# Design review: a nanobody against Bradyrhizobium holo-ACP synthase

The surface that the nanobody covered on Bradyrhizobium holo-ACP synthase was mostly helical, bordered by two strands and the loop between them. It mixed aliphatic and aromatic side chains with several charged ones. Every structure and outcome described here was predicted by computation, and none was measured.

Target sequence: MKRRGIRYLERLFTANEIDAGTNRRDAAGFFARRFAAKEACAKALGTGITGRVGWHDIDISTDGLGAPKIALSGGALRRARRLAPKDSKISAHVSFTTARGICLAIVVVEATAVSIERIS

Starting nanobody sequence: QVQLVETGGGLVQPGGSLRLSCAASGFTFDPILIGWARQVPGKGLEWVSYIFLGIFPYYQDSVKGRFTISRDNAKSTVYLQMNSLKPEDTAVYYCATSNSLLAFLLGIGSWGQGTQVTVSS

Residues are numbered sequentially along each chain, without an antibody numbering scheme. Each variant was made by mutating the incumbent, the best nanobody so far, and was compared with it. The first incumbent was the starting design, which had no reliable placement on the target.

## 1. Gly54→His

Gly54→His, in CDR2, was predicted to be harmless but brought no gain, so it was dropped. The binder's position was uncertain with either residue, leaving no contacts to interpret.

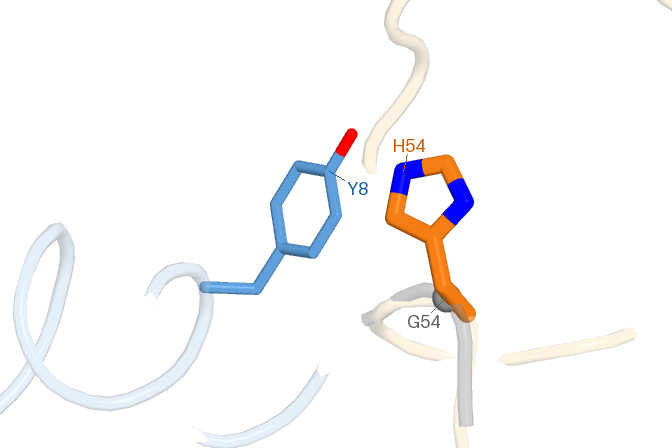
Gly54→His is shown with the old residue in gray, the new side chain in orange and target Tyr8 in blue. Throughout, dashed lines are the polar contacts of just the one model drawn; a bond that most other predictions lack is treated as absent in the text.

## 2. Phe52→Ala and Leu101→Pro

Phe52→Ala in CDR2 and Leu101→Pro in CDR3 had a negative predicted effect and were discarded. One removed an aromatic ring and the other constrained the backbone, but without a dependable pose or separate tests, neither could be blamed.

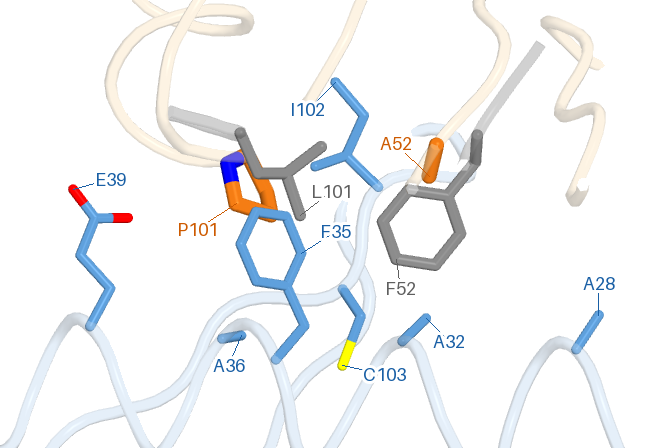
Phe52→Ala and Leu101→Pro are shown with target Ala28, Ala32, Phe35, Glu39 and Ile102.

## 3. Phe56→Leu and Tyr58→Lys

The CDR2 pair Phe56→Leu and Tyr58→Lys was predicted to be harmful, and the incumbent stayed. The loop lost two rings and gained a positive charge, but the unsettled pose did not reveal which change mattered.

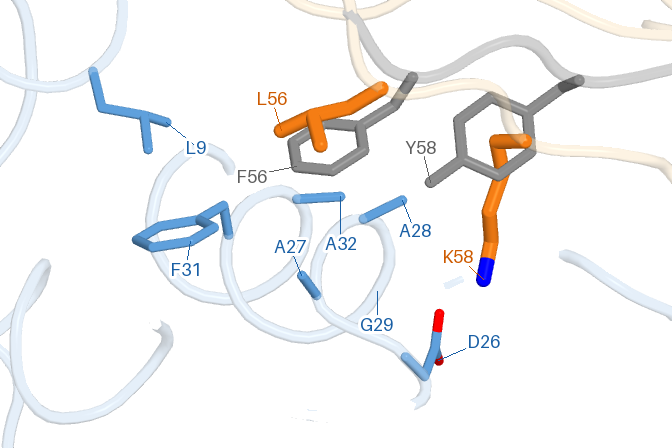
Phe56→Leu and Tyr58→Lys are shown with target Leu9, Ala27, Ala28, Phe31 and Ala32.

## 4. Ile32→Val and Gly54→Asn

For Ile32→Val in CDR1 with Gly54→Asn in CDR2, the predicted effect was neutral. Trimming a methyl group and adding an amide left the placement unresolved, and neither mutation was kept.

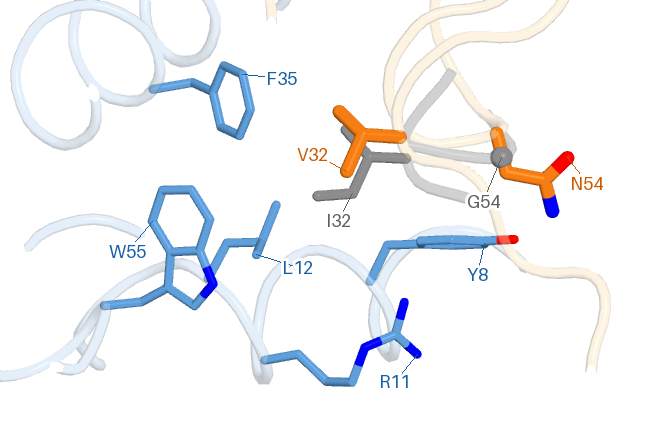
Ile32→Val and Gly54→Asn are shown with target Tyr8, Arg11, Leu12, Phe35 and Trp55.

## 5. Leu53→Gln

Leu53→Gln, in CDR2, was predicted to be harmful and was rejected. Glutamine is a polar residue of similar size, so hydrophobicity may have mattered here, although no trustworthy contacts were available to confirm it.

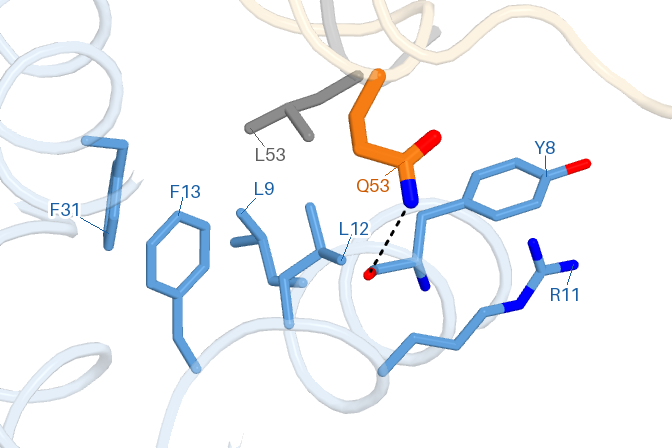
Leu53→Gln is shown with target Tyr8, Leu9, Leu12, Phe13 and Phe31.

## 6. Phe52→Ser and Gly54→Lys

The predicted effect of Phe52→Ser with Gly54→Lys, both in CDR2, was negative, and the starting design remained the incumbent. Again no clear pose emerged. Like variant 2, this one lost the ring of binder Phe52, but a second mutation obscured the cause.

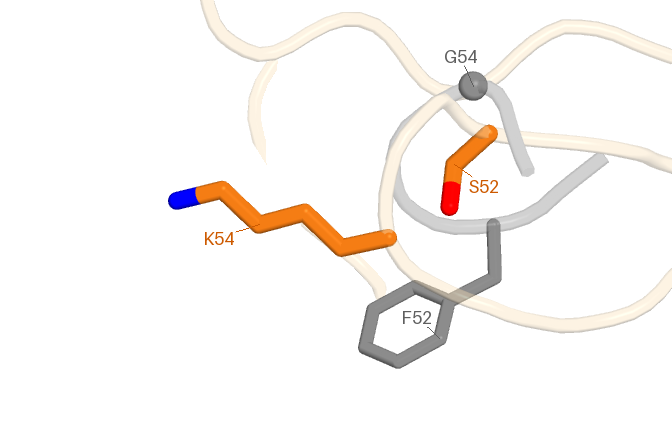
Phe52→Ser and Gly54→Lys are shown with the old binder laid onto the new pose and no target residue near enough to draw.

## 7. Leu101→Phe

Leu101→Phe, in CDR3, was predicted to be very helpful, and this variant became the incumbent. The previously unplaced binder now had a well-defined pose, with the new ring against target Ala32, Phe35, Ala36, Ile102 and Cys103. Small alanines leave room for a ring on this nonpolar patch between helix and strand. Filling that room may have helped settle this particular design, though it did not establish that a ring was required.

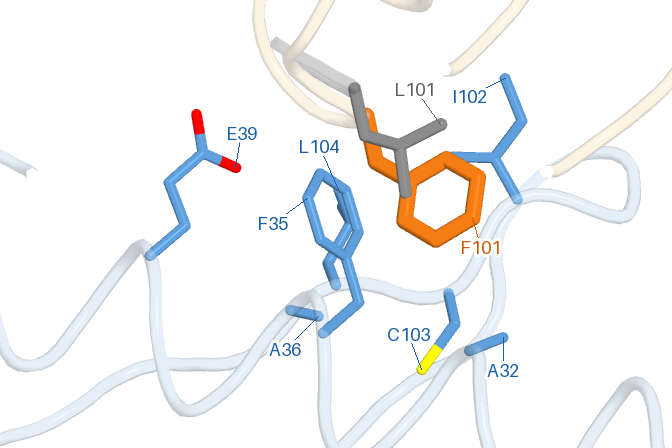
Leu101→Phe is shown with target Ala32, Phe35, Ala36, Ile102 and Cys103.

## 8. Tyr58→Met and Phe104→Leu

Together, Tyr58→Met in CDR2 and Phe104→Leu in CDR3 had a positive predicted effect, and both were carried forward. Binder Tyr58 had rested on target Gly101, whereas the flexible methionine lay against target Ala28. Binder Phe104 had packed against target Ile102, which the leucine only grazed. Smaller side chains may have eased the fit, but neither mutation could be credited alone.

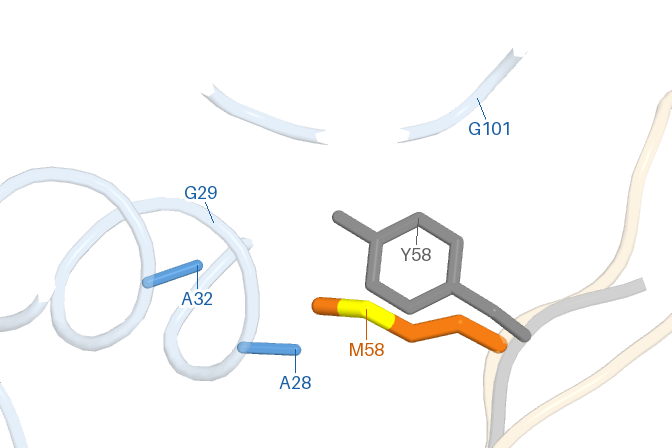
Tyr58→Met is shown with target Ala28, Gly29, Ala32 and Gly101.

## 9. Asp30→Glu

Asp30→Glu, in CDR1, had a neutral predicted effect and was not adopted. Aspartate had formed a salt bridge with target Arg4 while hydrogen bonding to and packing against target Tyr8. The longer glutamate lost the salt bridge but still met Tyr8 through packing and a backbone hydrogen bond, suggesting that the charge pair contributed little.

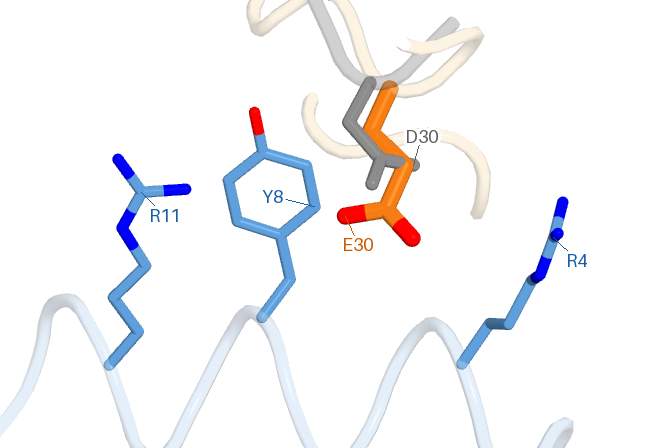
Asp30→Glu is shown with target Arg4, Tyr8 and Arg11.

## 10. Phe52→His

Phe52→His, in CDR2, was predicted to be very harmful and was discarded. Phenylalanine had nestled among target Phe31, Ala32 and Phe35, and with histidine the binder could no longer be placed reliably. A smaller, polar ring probably suited this hydrophobic stretch of helix poorly.

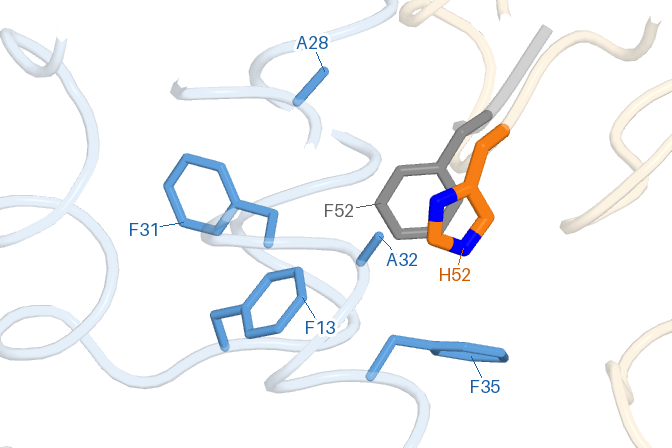
Phe52→His is shown with target Phe13, Ala28, Phe31, Ala32 and Phe35.

## 11. Phe56→Tyr

The CDR2 mutation Phe56→Tyr was predicted to be harmless, without displacing the incumbent. Both rings lay against target Ala27, Ala28 and Phe31, so the added hydroxyl was apparently accommodated but offered nothing further.

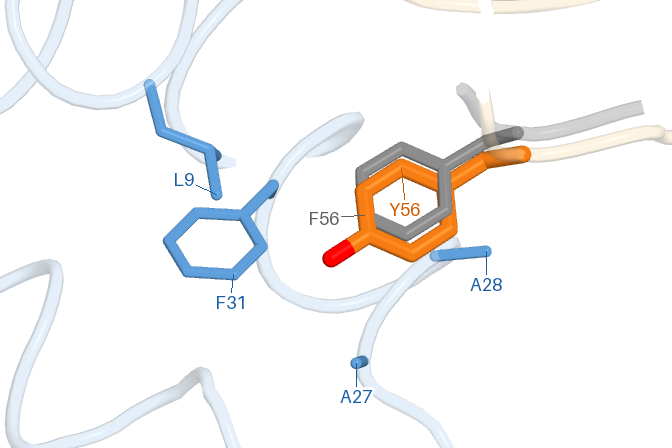
Phe56→Tyr is shown with target Leu9, Ala27, Ala28 and Phe31.

## 12. Leu102→Phe

For Leu102→Phe, in CDR3, the predicted effect was neutral, and leucine stayed. It had only brushed target Leu104, while phenylalanine leaned on target Lys43. Contact with a flexible, charged side chain may have buried too little nonpolar surface to matter.

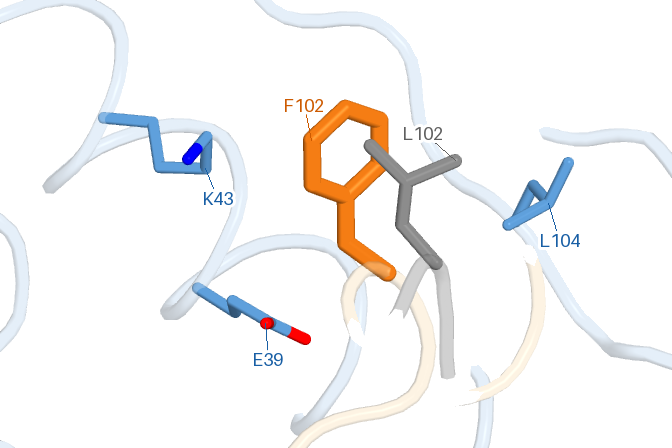
Leu102→Phe is shown with target Glu39, Lys43 and Leu104.

## 13. Phe52→Tyr

Phe52→Tyr, in CDR2, had a strongly negative predicted effect and was rejected. Packing against target Phe31, Ala32 and Phe35 gave way to an uncertain pose. The hydroxyl tolerated at binder position 56 probably lacked space or a hydrogen-bond partner here. Together with the histidine result, this suggested a need for a wholly nonpolar ring.

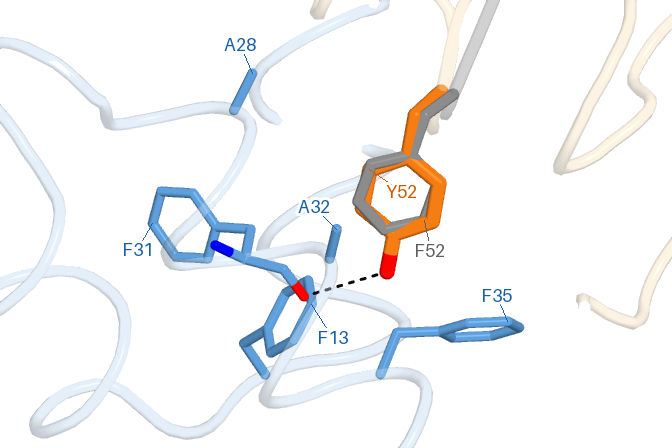
Phe52→Tyr is shown with target Phe13, Ala28, Phe31, Ala32 and Phe35.

## 14. Ile55→Val

Ile55→Val, in CDR2, was predicted to be harmless but no improvement, so it was set aside. Either residue covered target Gly5, which suggested that the extra methyl group was dispensable. Binder Ser100 gained packing against target Glu39 without evident benefit.

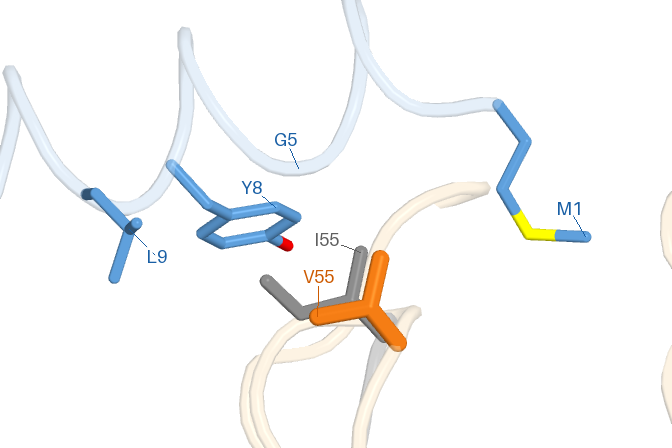
Ile55→Val is shown with target Met1, Gly5, Tyr8 and Leu9.

## 15. Phe101→Ala

The predicted effect of Phe101→Ala, in CDR3, was neutral, and the incumbent kept phenylalanine. The ring's packing against target Ala32, Phe35 and Ile102 was replaced by a backbone hydrogen bond to target Glu39. Binder Ile32, Leu33 and Phe52 gained contacts with target Trp55, Phe35 and Phe13, respectively. Binder Asp30 lost its salt bridge to target Arg4 and its packing against target Tyr8, while binder Arg71 no longer sat near the like charge of Arg4.

These shifts may have compensated for the missing ring. Despite the large gain in variant 7, phenylalanine was not essential in this later background.

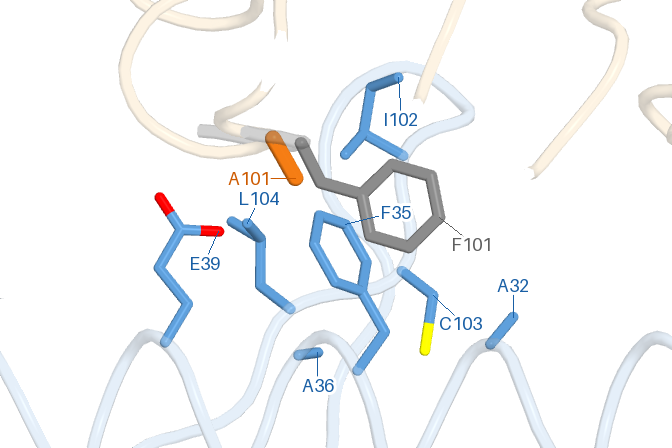
Phe101→Ala is shown with target Ala32, Phe35, Ala36, Glu39 and Ile102.

## 16. Phe56→Val

Phe56→Val, in CDR2, was predicted to be very harmful and was dropped. The ring had spanned target Ala27, Ala28 and Phe31, whereas valine reached only Ala28. Hydrophobicity alone seemed insufficient without the reach and flat face of a ring.

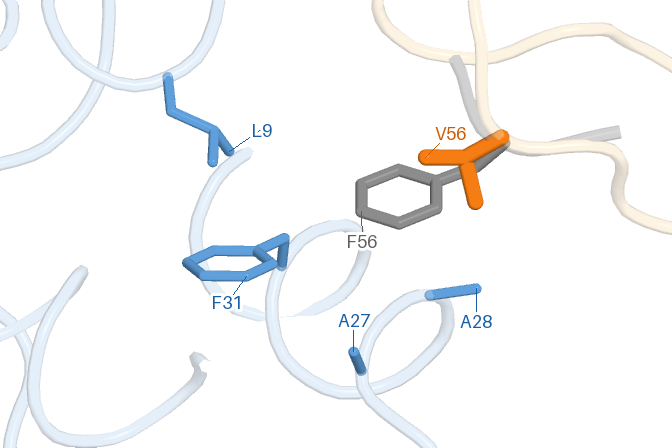
Phe56→Val is shown with target Leu9, Ala27, Ala28 and Phe31.

## 17. Ile32→Pro

Ile32→Pro, in CDR1, was predicted to be helpful and entered the incumbent. Both residues touched target Phe35. Elsewhere, binder Ser100 exchanged its hydrogen bond to target Glu39 for packing, and binder Met58 lost contact with target Ala28. These contacts did not explain the gain, though proline may have stiffened the loop in a suitable shape.

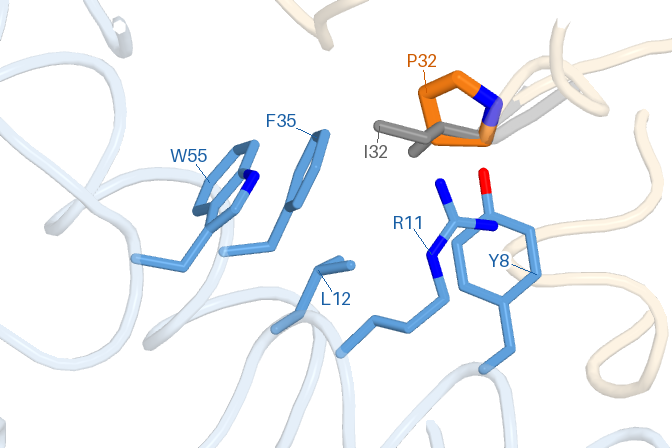
Ile32→Pro is shown with target Tyr8, Arg11, Leu12, Phe35 and Trp55.

## 18. Phe56→Ser

For Phe56→Ser, in CDR2, the predicted effect was strongly negative, and the incumbent stood. Without the ring against target Ala27, Ala28 and Phe31, no dependable pose remained. Small, polar serine presumably could not cover the patch as phenylalanine and tyrosine had.

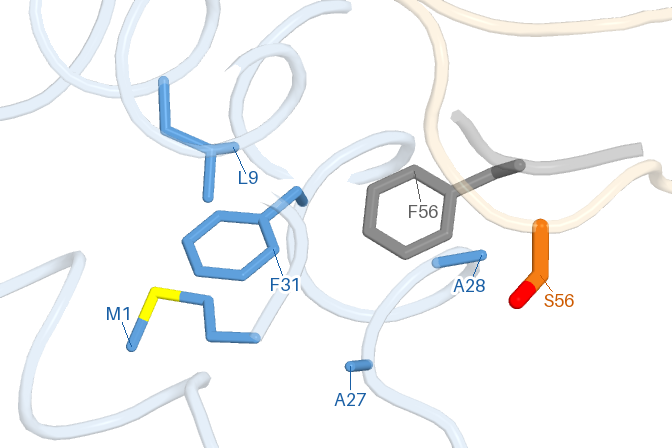
Phe56→Ser is shown with target Met1, Leu9, Ala27, Ala28 and Phe31.

## The resulting design and the target's preferences

The best design was variant 17, which carried Ile32→Pro, Tyr58→Met, Leu101→Phe and Phe104→Leu. It was predicted to be far better than the start and had a confidently modelled interface.

Final nanobody sequence: QVQLVETGGGLVQPGGSLRLSCAASGFTFDPPLIGWARQVPGKGLEWVSYIFLGIFPMYQDSVKGRFTISRDNAKSTVYLQMNSLKPEDTAVYYCATSNSFLALLLGIGSWGQGTQVTVSS

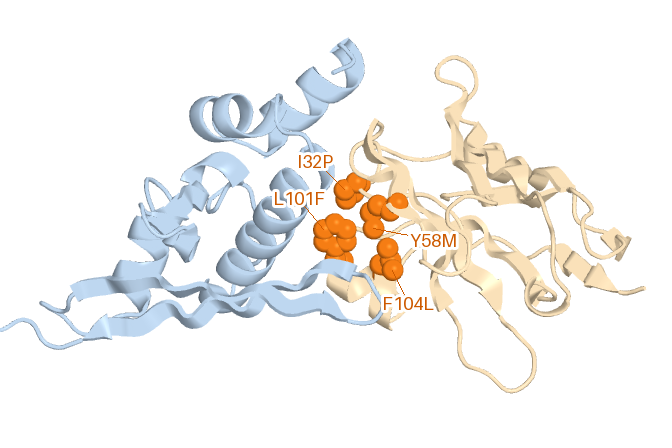
The whole final complex is shown with the target in pale blue, the binder in pale orange and the side chains that differ from the start as orange spheres.

The predictions favored a largely hydrophobic interface around target Phe31, Phe35 and Ile102, with the clearest demands in CDR2. Binder position 52 did best with phenylalanine, and position 56 accepted phenylalanine or tyrosine. Binder Leu53, which finally lay against target Tyr8 and Phe13, appeared best left nonpolar, while position 55 took isoleucine or valine.

In the other binder loops, the predictions favored proline at 32 and phenylalanine over the original leucine at 101, although alanine later served about as well there. Binder Met58 and Leu104 were supported only as a pair. Binder Trp47, in the framework, and Leu105 both contacted target Arg100 and Ile102, but their importance went untested.

Lengthening the acid at binder position 30 or adding a ring at 102 brought no predicted gain. The changes most clearly disfavored were polar groups at binder position 52, even on a ring, and short side chains at position 56.